# Nanobody mutations against a MarR family regulator

Target, a DNA-binding MarR family transcriptional regulator from Cellulomonas: MPTPSLASELRVAVGRASRRIRAERGEAGLPDNQFSVLLWIEKRGPLTPGQLAELERIQPPSMTRTVNCLAEDGLVSKAAHPTDGRAVVVSLTAAGKAEITETRRRRDTWLAVRLENLTADEQAHLAAATEILRRLADS

Starting nanobody (VHH): QLQLVESGGGLVQAGGSLRLSCTASGSTLAMGWFRQGPGKEREFVAYITRPRGRIYYADSVKGRFTISRDNAKNTLYLQMNSLKSEDTAVYYCAADYSVGGYTEQVWGKGTRVTVSS

In silico complex, binder last:
């Protein structure tokens, strides 16, 4: 087996950890693509389905179906666009905000339990690595 | 327009219990409770959705409050146990419902809960 570069090893390790963390889902058990919609609205405020489709890089009819599913579950609300009567604006409901919070809590809990099994040195290394990873992602 | 009528508020000693009710005049997508304490902004307490009945609580009330819903009666309940002075607030029932492809929200007039030490 060839010796992997640090870049290759890091890519695989981060990808696996991320997928495992994302397997911890909130109360609604949302697929990743639906949860991502809630996160965009949290970050950007109210958005149209067209804007959401562009952010998620999917076709508008597919995003309309996703928005309708989320609205039927009570996680988002749809209002008339203030200047374009043909468009709707999608916002988080109280339940949508709570779903995001609960999902983050479950994911943080899963990870915190596993961090407790590490030595103090290992935890310090992960804290330092977290800061480095933020810089790499921002560059 | 959908109407909500709350009841069950009152004065209760710390550590005590109280049950709030909210009856809707029609079908809803989701219902829940918010509260506004003295000098504070209205805050989320608990919510229950349809059709799957997903339940959400604010961290401050988890384990002490229980939300439930009787769909046959269009009635929402909030069982409040182990009450604390910081639970003193006007409690508002809220409901989301669909009108012409849009989501509307309606609020009740509120019911006062006072927790004395």
């Amino acid at each position: 087996m060839p010796t992997p570069s640090l870049a290759s090893e890091l890519r695989v390790a981060v990808g696996r950890a991320s997928r495992r963390i994302r397997a911890e889902r909130g109360e609604a058990g949302l697929p990743d693509n639906q949860f991502s919609v809630l996160l965009w609205i949290e970050k950007r405020g109210p958005l149209t389905p067209g804007q959401l489709a562009e952010l998620e890089r999917i076709q508008p009819p597919s995003m309309t179906r996703t928005v309708n599913c989320l609205a039927e579950d009570g996680l988002v609300s749809k209002a008339a666009h203030p200047t374009d009567g043909r468009a709707v604006v999608v916002s988080l409901t109280a339940a949508g905000k709570a779903e995001i919070t609960e999902t983050r809590r479950r994911r943080d809990t899963w990870l915190a339990v596993r961090l407790e099994n590490l030595t103090a040195d290992e935890q310090a290394h992960l804290a330092a690595a977290t800061e480095i990873l933020r810089r790499l992602a921002d560059s | 327009q959908l109407q909500l009528v709350e009841s069950g508020g009152g004065l209760v000693q710390a550590g005590g219990s109280l049950r709030l009710s909210c009856t809707a005049s029609g079908s809803t997508l989701a219902m829940g409770w918010f509260r506004q304490g003295p000098g504070k902004e209205r805050e989320f307490v608990a919510y229950i959705t349809r059709p799957r009945g997903r339940i959400y609580y604010a961290d401050s009330v988890k384990g002490r409050f229980t939300i439930s819903r009787d769909n046959a009666k269009n009635t929402l309940y909030l069982q409040m146990n182990s009450l604390k002075s910081e639970d003193t607030a006007v409690y508002y029932c809220a409901a989301d419902y669909s009108v012409g492809g849009y989501t509307e929200q309606v609020w009740g007039k509120g019911t006062r809960v006072t927790v004395s030490s």

The site spans the target's helical residues A71–D73, a helix face from A94 to R105, the V76–A80 strand and loop residues including E27 and A28. Numbering is sequential along each chain, without an antibody scheme. All structures and binding outcomes here come from computation, not experiment.

Each step mutates the reference, the best nanobody so far.

## Step 1: P51K + D96E + Y102L

How does P51K + D96E + Y102L compare with the start?

Prediction: It is predicted to bind better and becomes the reference. K51 gains a backbone hydrogen bond to target D73, the longer E96 rests against target T93, and L102 keeps tyrosine's contacts with target K78–A80. No single mutation can be credited.

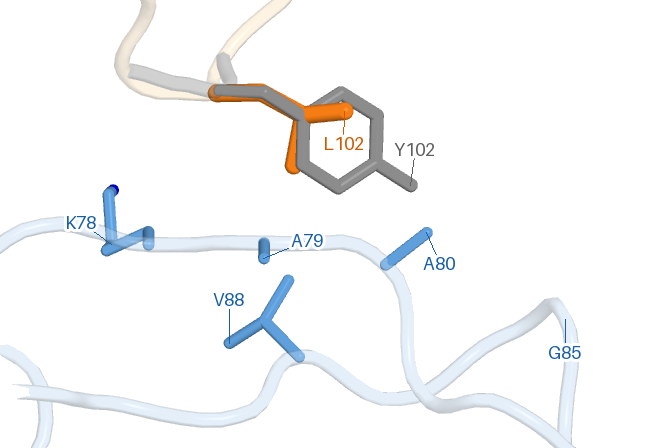
Y102L beside target K78–A80, with the old side chain gray, the new orange and target residues blue. In every panel, a dashed line is a polar contact in that particular model; the text goes by what most predictions agree on, which may be fewer bonds.

## Step 2: K51H + R54E

What follows from K51H + R54E?

Prediction: Predicted affinity is far lower, and the nanobody cannot be placed reliably. In the reference, K51 hydrogen-bonds to target D73 and R54 forms a salt bridge with target E99, which might repel a glutamate.

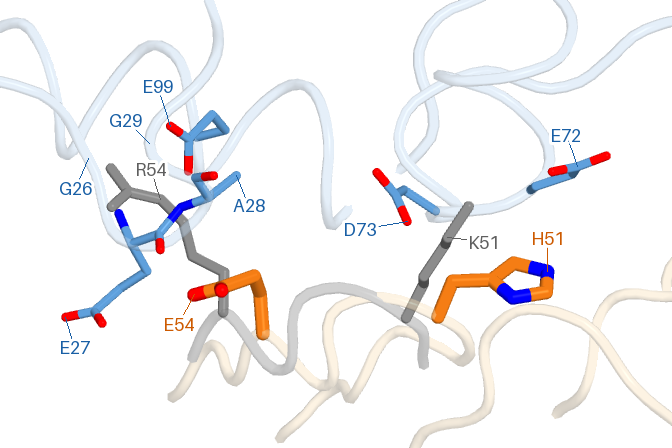
K51H + R54E near target E27, D73 and E99.

## Step 3: A30G + R52G

How does A30G + R52G fare?

Prediction: Predicted binding is greatly reduced, with no dependable model of the complex. Glycine removes the side chains through which A30 meets target G74 and R52 pairs with target D73, and may also loosen the loops.

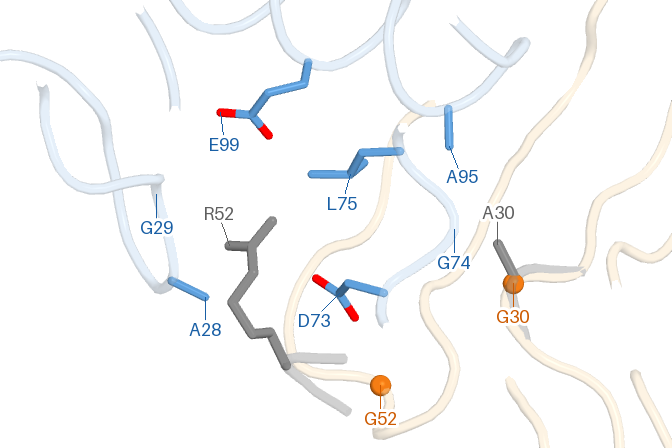
A30G + R52G, overlaid on the reference pose, near target D73 and G74.

## Step 4: R52H + Y56H + L102E

What does R52H + Y56H + L102E do?

Prediction: It is predicted to impair binding severely, leaving the binding mode uncertain. Possible casualties are R52's salt bridge with target D73, Y56's hydrogen bond to target E99 and L102's nonpolar contact with the target strand.

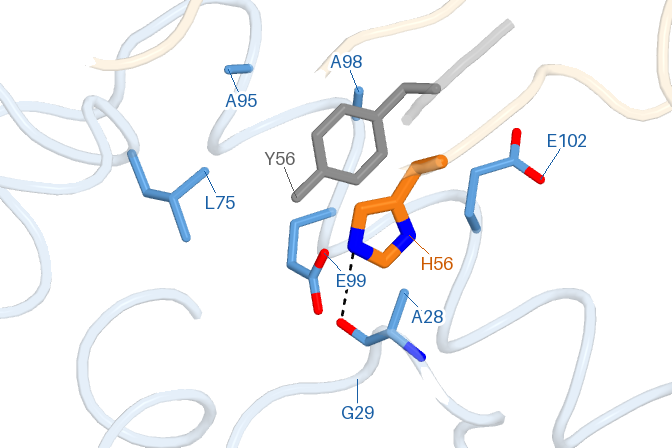
Y56H near target A95, A98 and E99.

## Step 5: R54Y + G101D

Where does R54Y + G101D rank?

Prediction: Predicted affinity is higher, and both mutations join the reference. Position 54 trades its salt bridge with target E99 for aromatic packing against target E27, A28, D73 and L75. Where glycine only grazed target K78, D101 makes a salt bridge and a backbone hydrogen bond. Nanobody I55 gains a backbone hydrogen bond to target E27, while nanobody T49 and K51 lose their bonds to target D73.

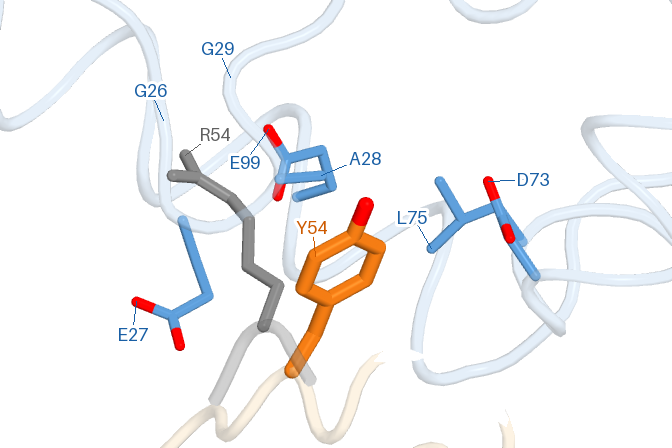
R54Y among target E27, A28, D73 and L75.

## Step 6: Y54R

What if Y54R alone restores arginine?

Prediction: The variant is predicted to bind worse. R54 regains its salt bridge with target E99 but sits near target R106, a like charge, and I55's bond to target E27 disappears. Tyrosine may suit this spot by packing without that repulsion.

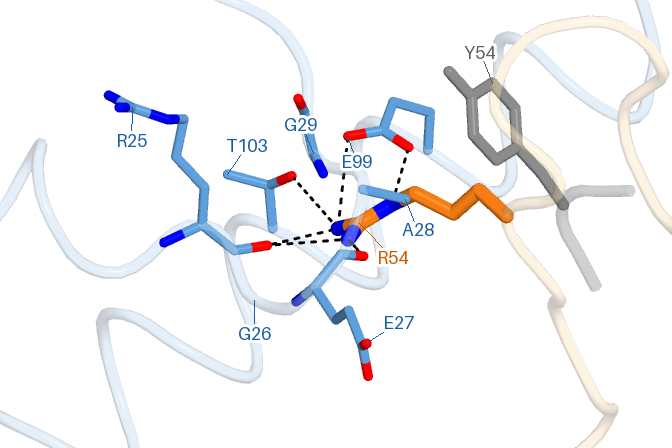
Y54R near target R25, E27 and E99.

## Step 7: L102F

How does L102F affect binding?

Prediction: Predicted binding is sharply reduced. Leucine lies against target A79 and A80; phenylalanine also reaches target K78 and V88, but I55 loses its bond to target E27. The ring may shift the nanobody, though the contacts do not clearly explain so large a drop.

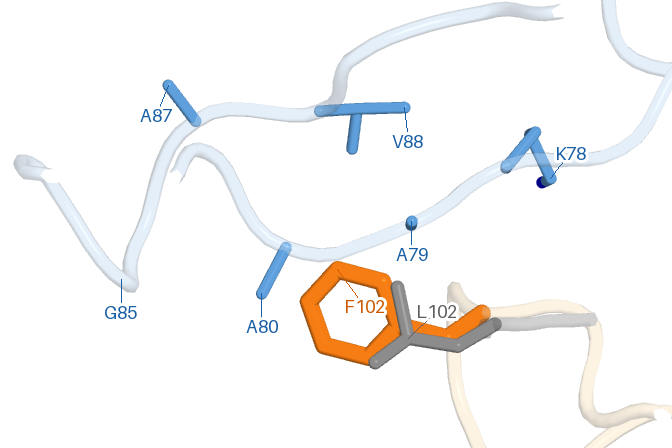
L102F beside target K78–A80 and V88.

## Step 8: Y97V + D101G + L102F

What comes of Y97V + D101G + L102F?

Prediction: This combination is predicted to bind far worse. G101 keeps a backbone hydrogen bond to target K78 but loses the salt bridge, and F102 again reaches target V88. Position 97 makes no lasting target contact with either residue.

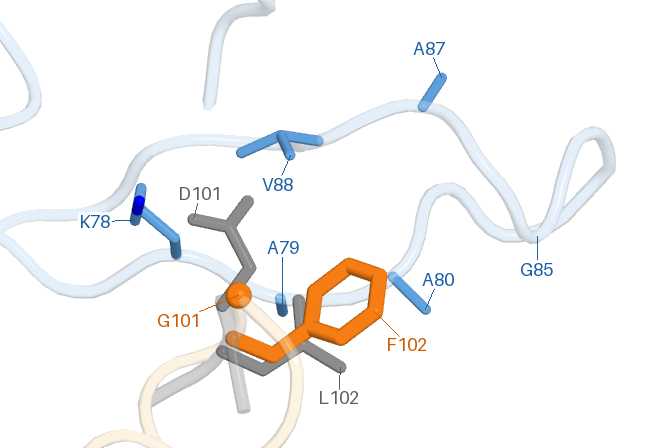
D101G + L102F near target K78 and V88.

## Step 9: Y47F

What is the effect of Y47F?

Prediction: Removing the hydroxyl is predicted to impair binding greatly. Both rings rest on target A94 and A95, and nanobody Y56 adds contact with target L75, so the contacts leave the loss unexplained.

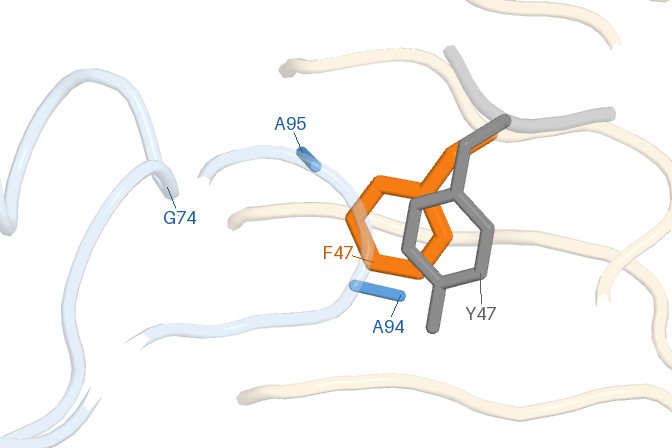
Y47F beside target A94 and A95.

## Step 10: Y47I

What is the effect of Y47I?

Prediction: Predicted binding is improved, and I47 enters the reference. Isoleucine touches target A94 and A95, as tyrosine does. Its branched shape may fit these small side chains more snugly, but the contacts show no difference.

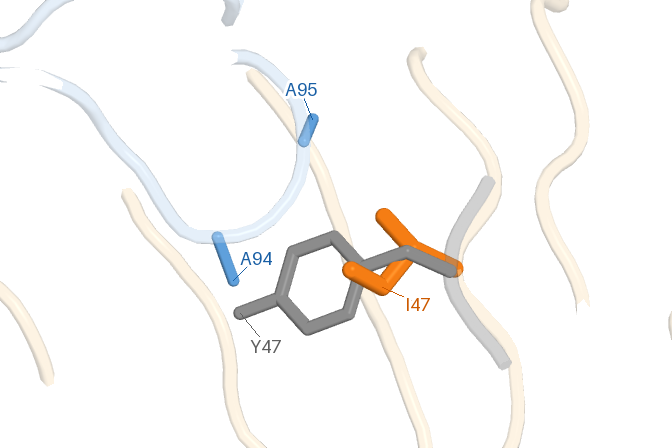
Y47I beside target A94 and A95.

## Step 11: R52Q + G53S + Y54F

How does R52Q + G53S + Y54F compare?

Prediction: Predicted affinity is much lower. Neutral Q52 loses the salt bridge and scarcely reaches target D73, S53 has no stable target contact, and F54 keeps tyrosine's partners. The lost charge is a plausible cause, though not isolated.

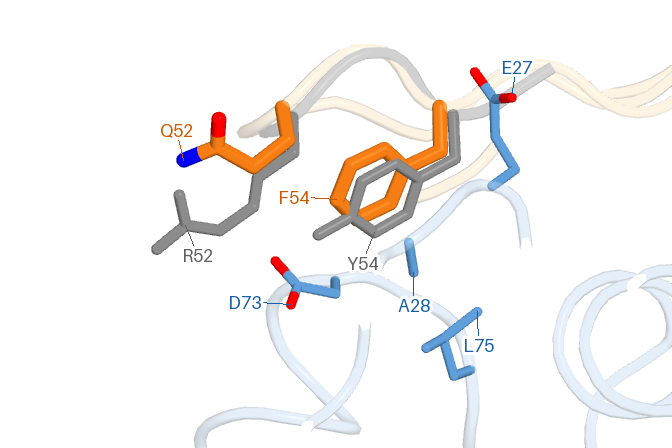
R52Q + Y54F near target E27, A28 and D73.

## Step 12: I47L + R52G + T103R

What happens with I47L + R52G + T103R?

Prediction: The nanobody is predicted to bind much worse, and no trustworthy arrangement emerges. Glycine cannot supply R52's salt bridge to target D73. The other mutations may disturb I47's fit on the target helix and nanobody T103's hydrogen bonds to the target K78 backbone.

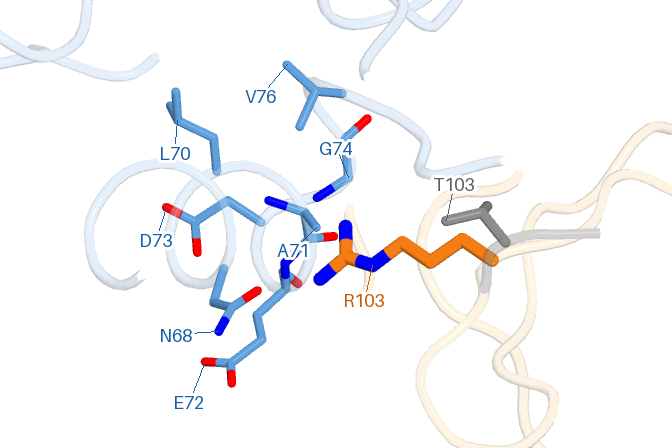
T103R, overlaid on the reference pose, near target A71–G74 and V76.

## Step 13: I47Y + Y54F + D101G

Where does I47Y + Y54F + D101G stand?

Prediction: Predicted binding is strongly reduced. Positions 47 and 54 keep their partners, whereas G101 loses both the salt bridge and the hydrogen bond to target K78. Undoing Y47I probably contributes too.

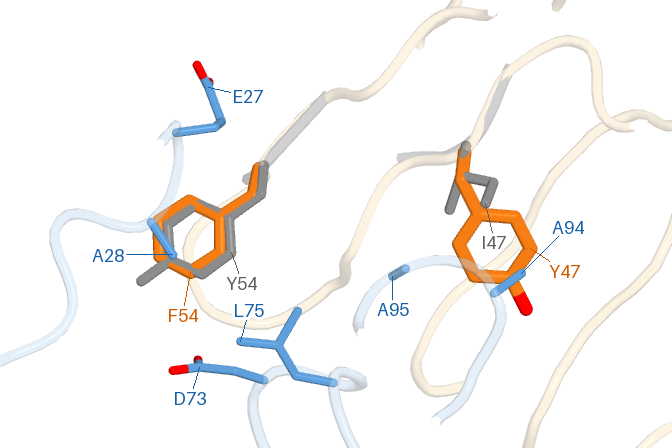
I47Y + Y54F near target E27, D73, A94 and A95.

## Step 14: Y54R

How does Y54R fare alongside I47?

Prediction: Predicted affinity is lower, as in step 6. Arginine again pairs with target E99 while approaching positive target R106, and nanobody I55 and Y56 lose their hold on target E27.

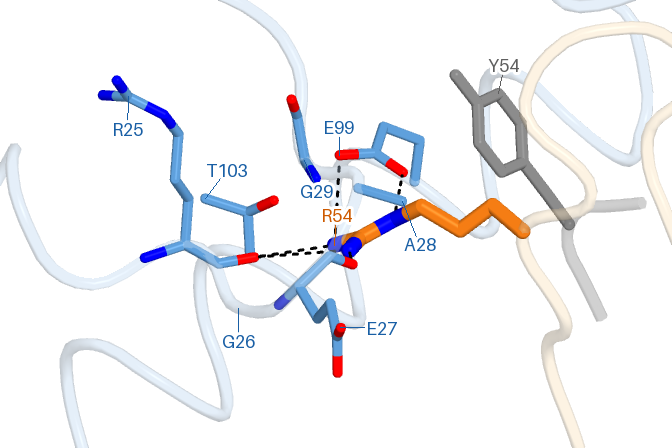
Y54R near target R25, E27 and E99.

## Step 15: R52Y + L102V

What does R52Y + L102V do?

Prediction: The pair is predicted to impair binding heavily. Y52 still touches target D73 but cannot form the salt bridge. The shorter V102 meets target K78 and A79 instead of A79 and A80, and I55's bond to target E27 is lost.

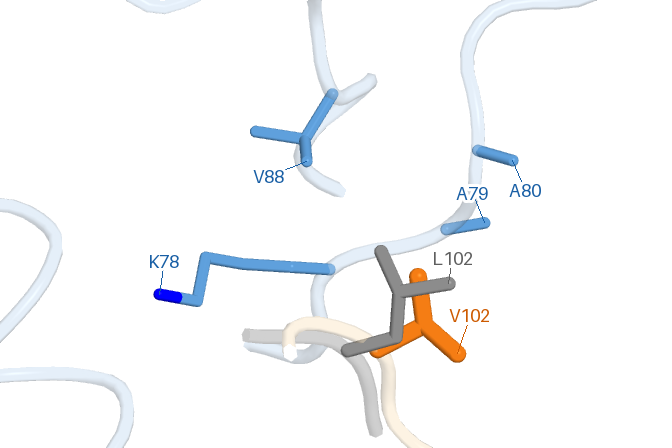
L102V beside target K78–A80.

## What this target wants

The best design carries Y47I + P51K + R54Y + D96E + G101D + Y102L and is predicted to bind far better than the start.

Its sequence: QLQLVESGGGLVQAGGSLRLSCTASGSTLAMGWFRQGPGKEREFVAIITRKRGYIYYADSVKGRFTISRDNAKNTLYLQMNSLKSEDTAVYYCAAEYSVGDLTEQVWGKGTRVTVSS

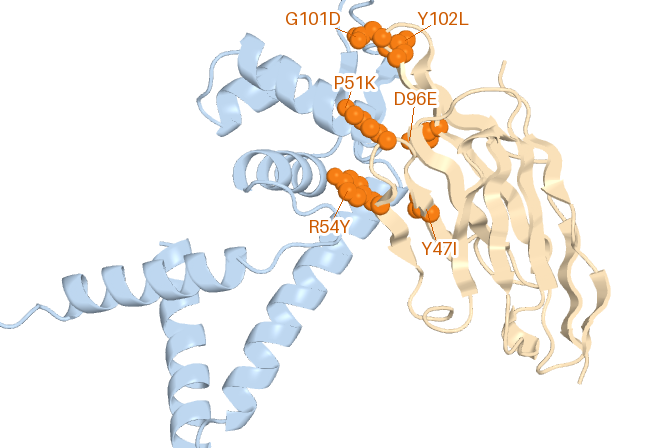
The final complex, target pale blue and nanobody pale orange, with side chains that differ from the start as orange spheres.

The predictions favor complementary charges: nanobody K51, R52, K62 and D101 pair with target E72, D73, E102 and K78, respectively. For packing, they favor isoleucine at 47 on target A94 and A95, tyrosine at 54 against target E27, A28 and D73, and leucine at 102 on target A79 and A80. Nanobody Y56 and T103 add hydroxyl-bearing side chains and hydrogen bonds to target E99 and the target K78 backbone.

The predictions argue against phenylalanine at 47 or 102 and arginine at 54, each tested alone. Replacing R52 or D101 also looks unfavorable, though that evidence comes only from combined mutations.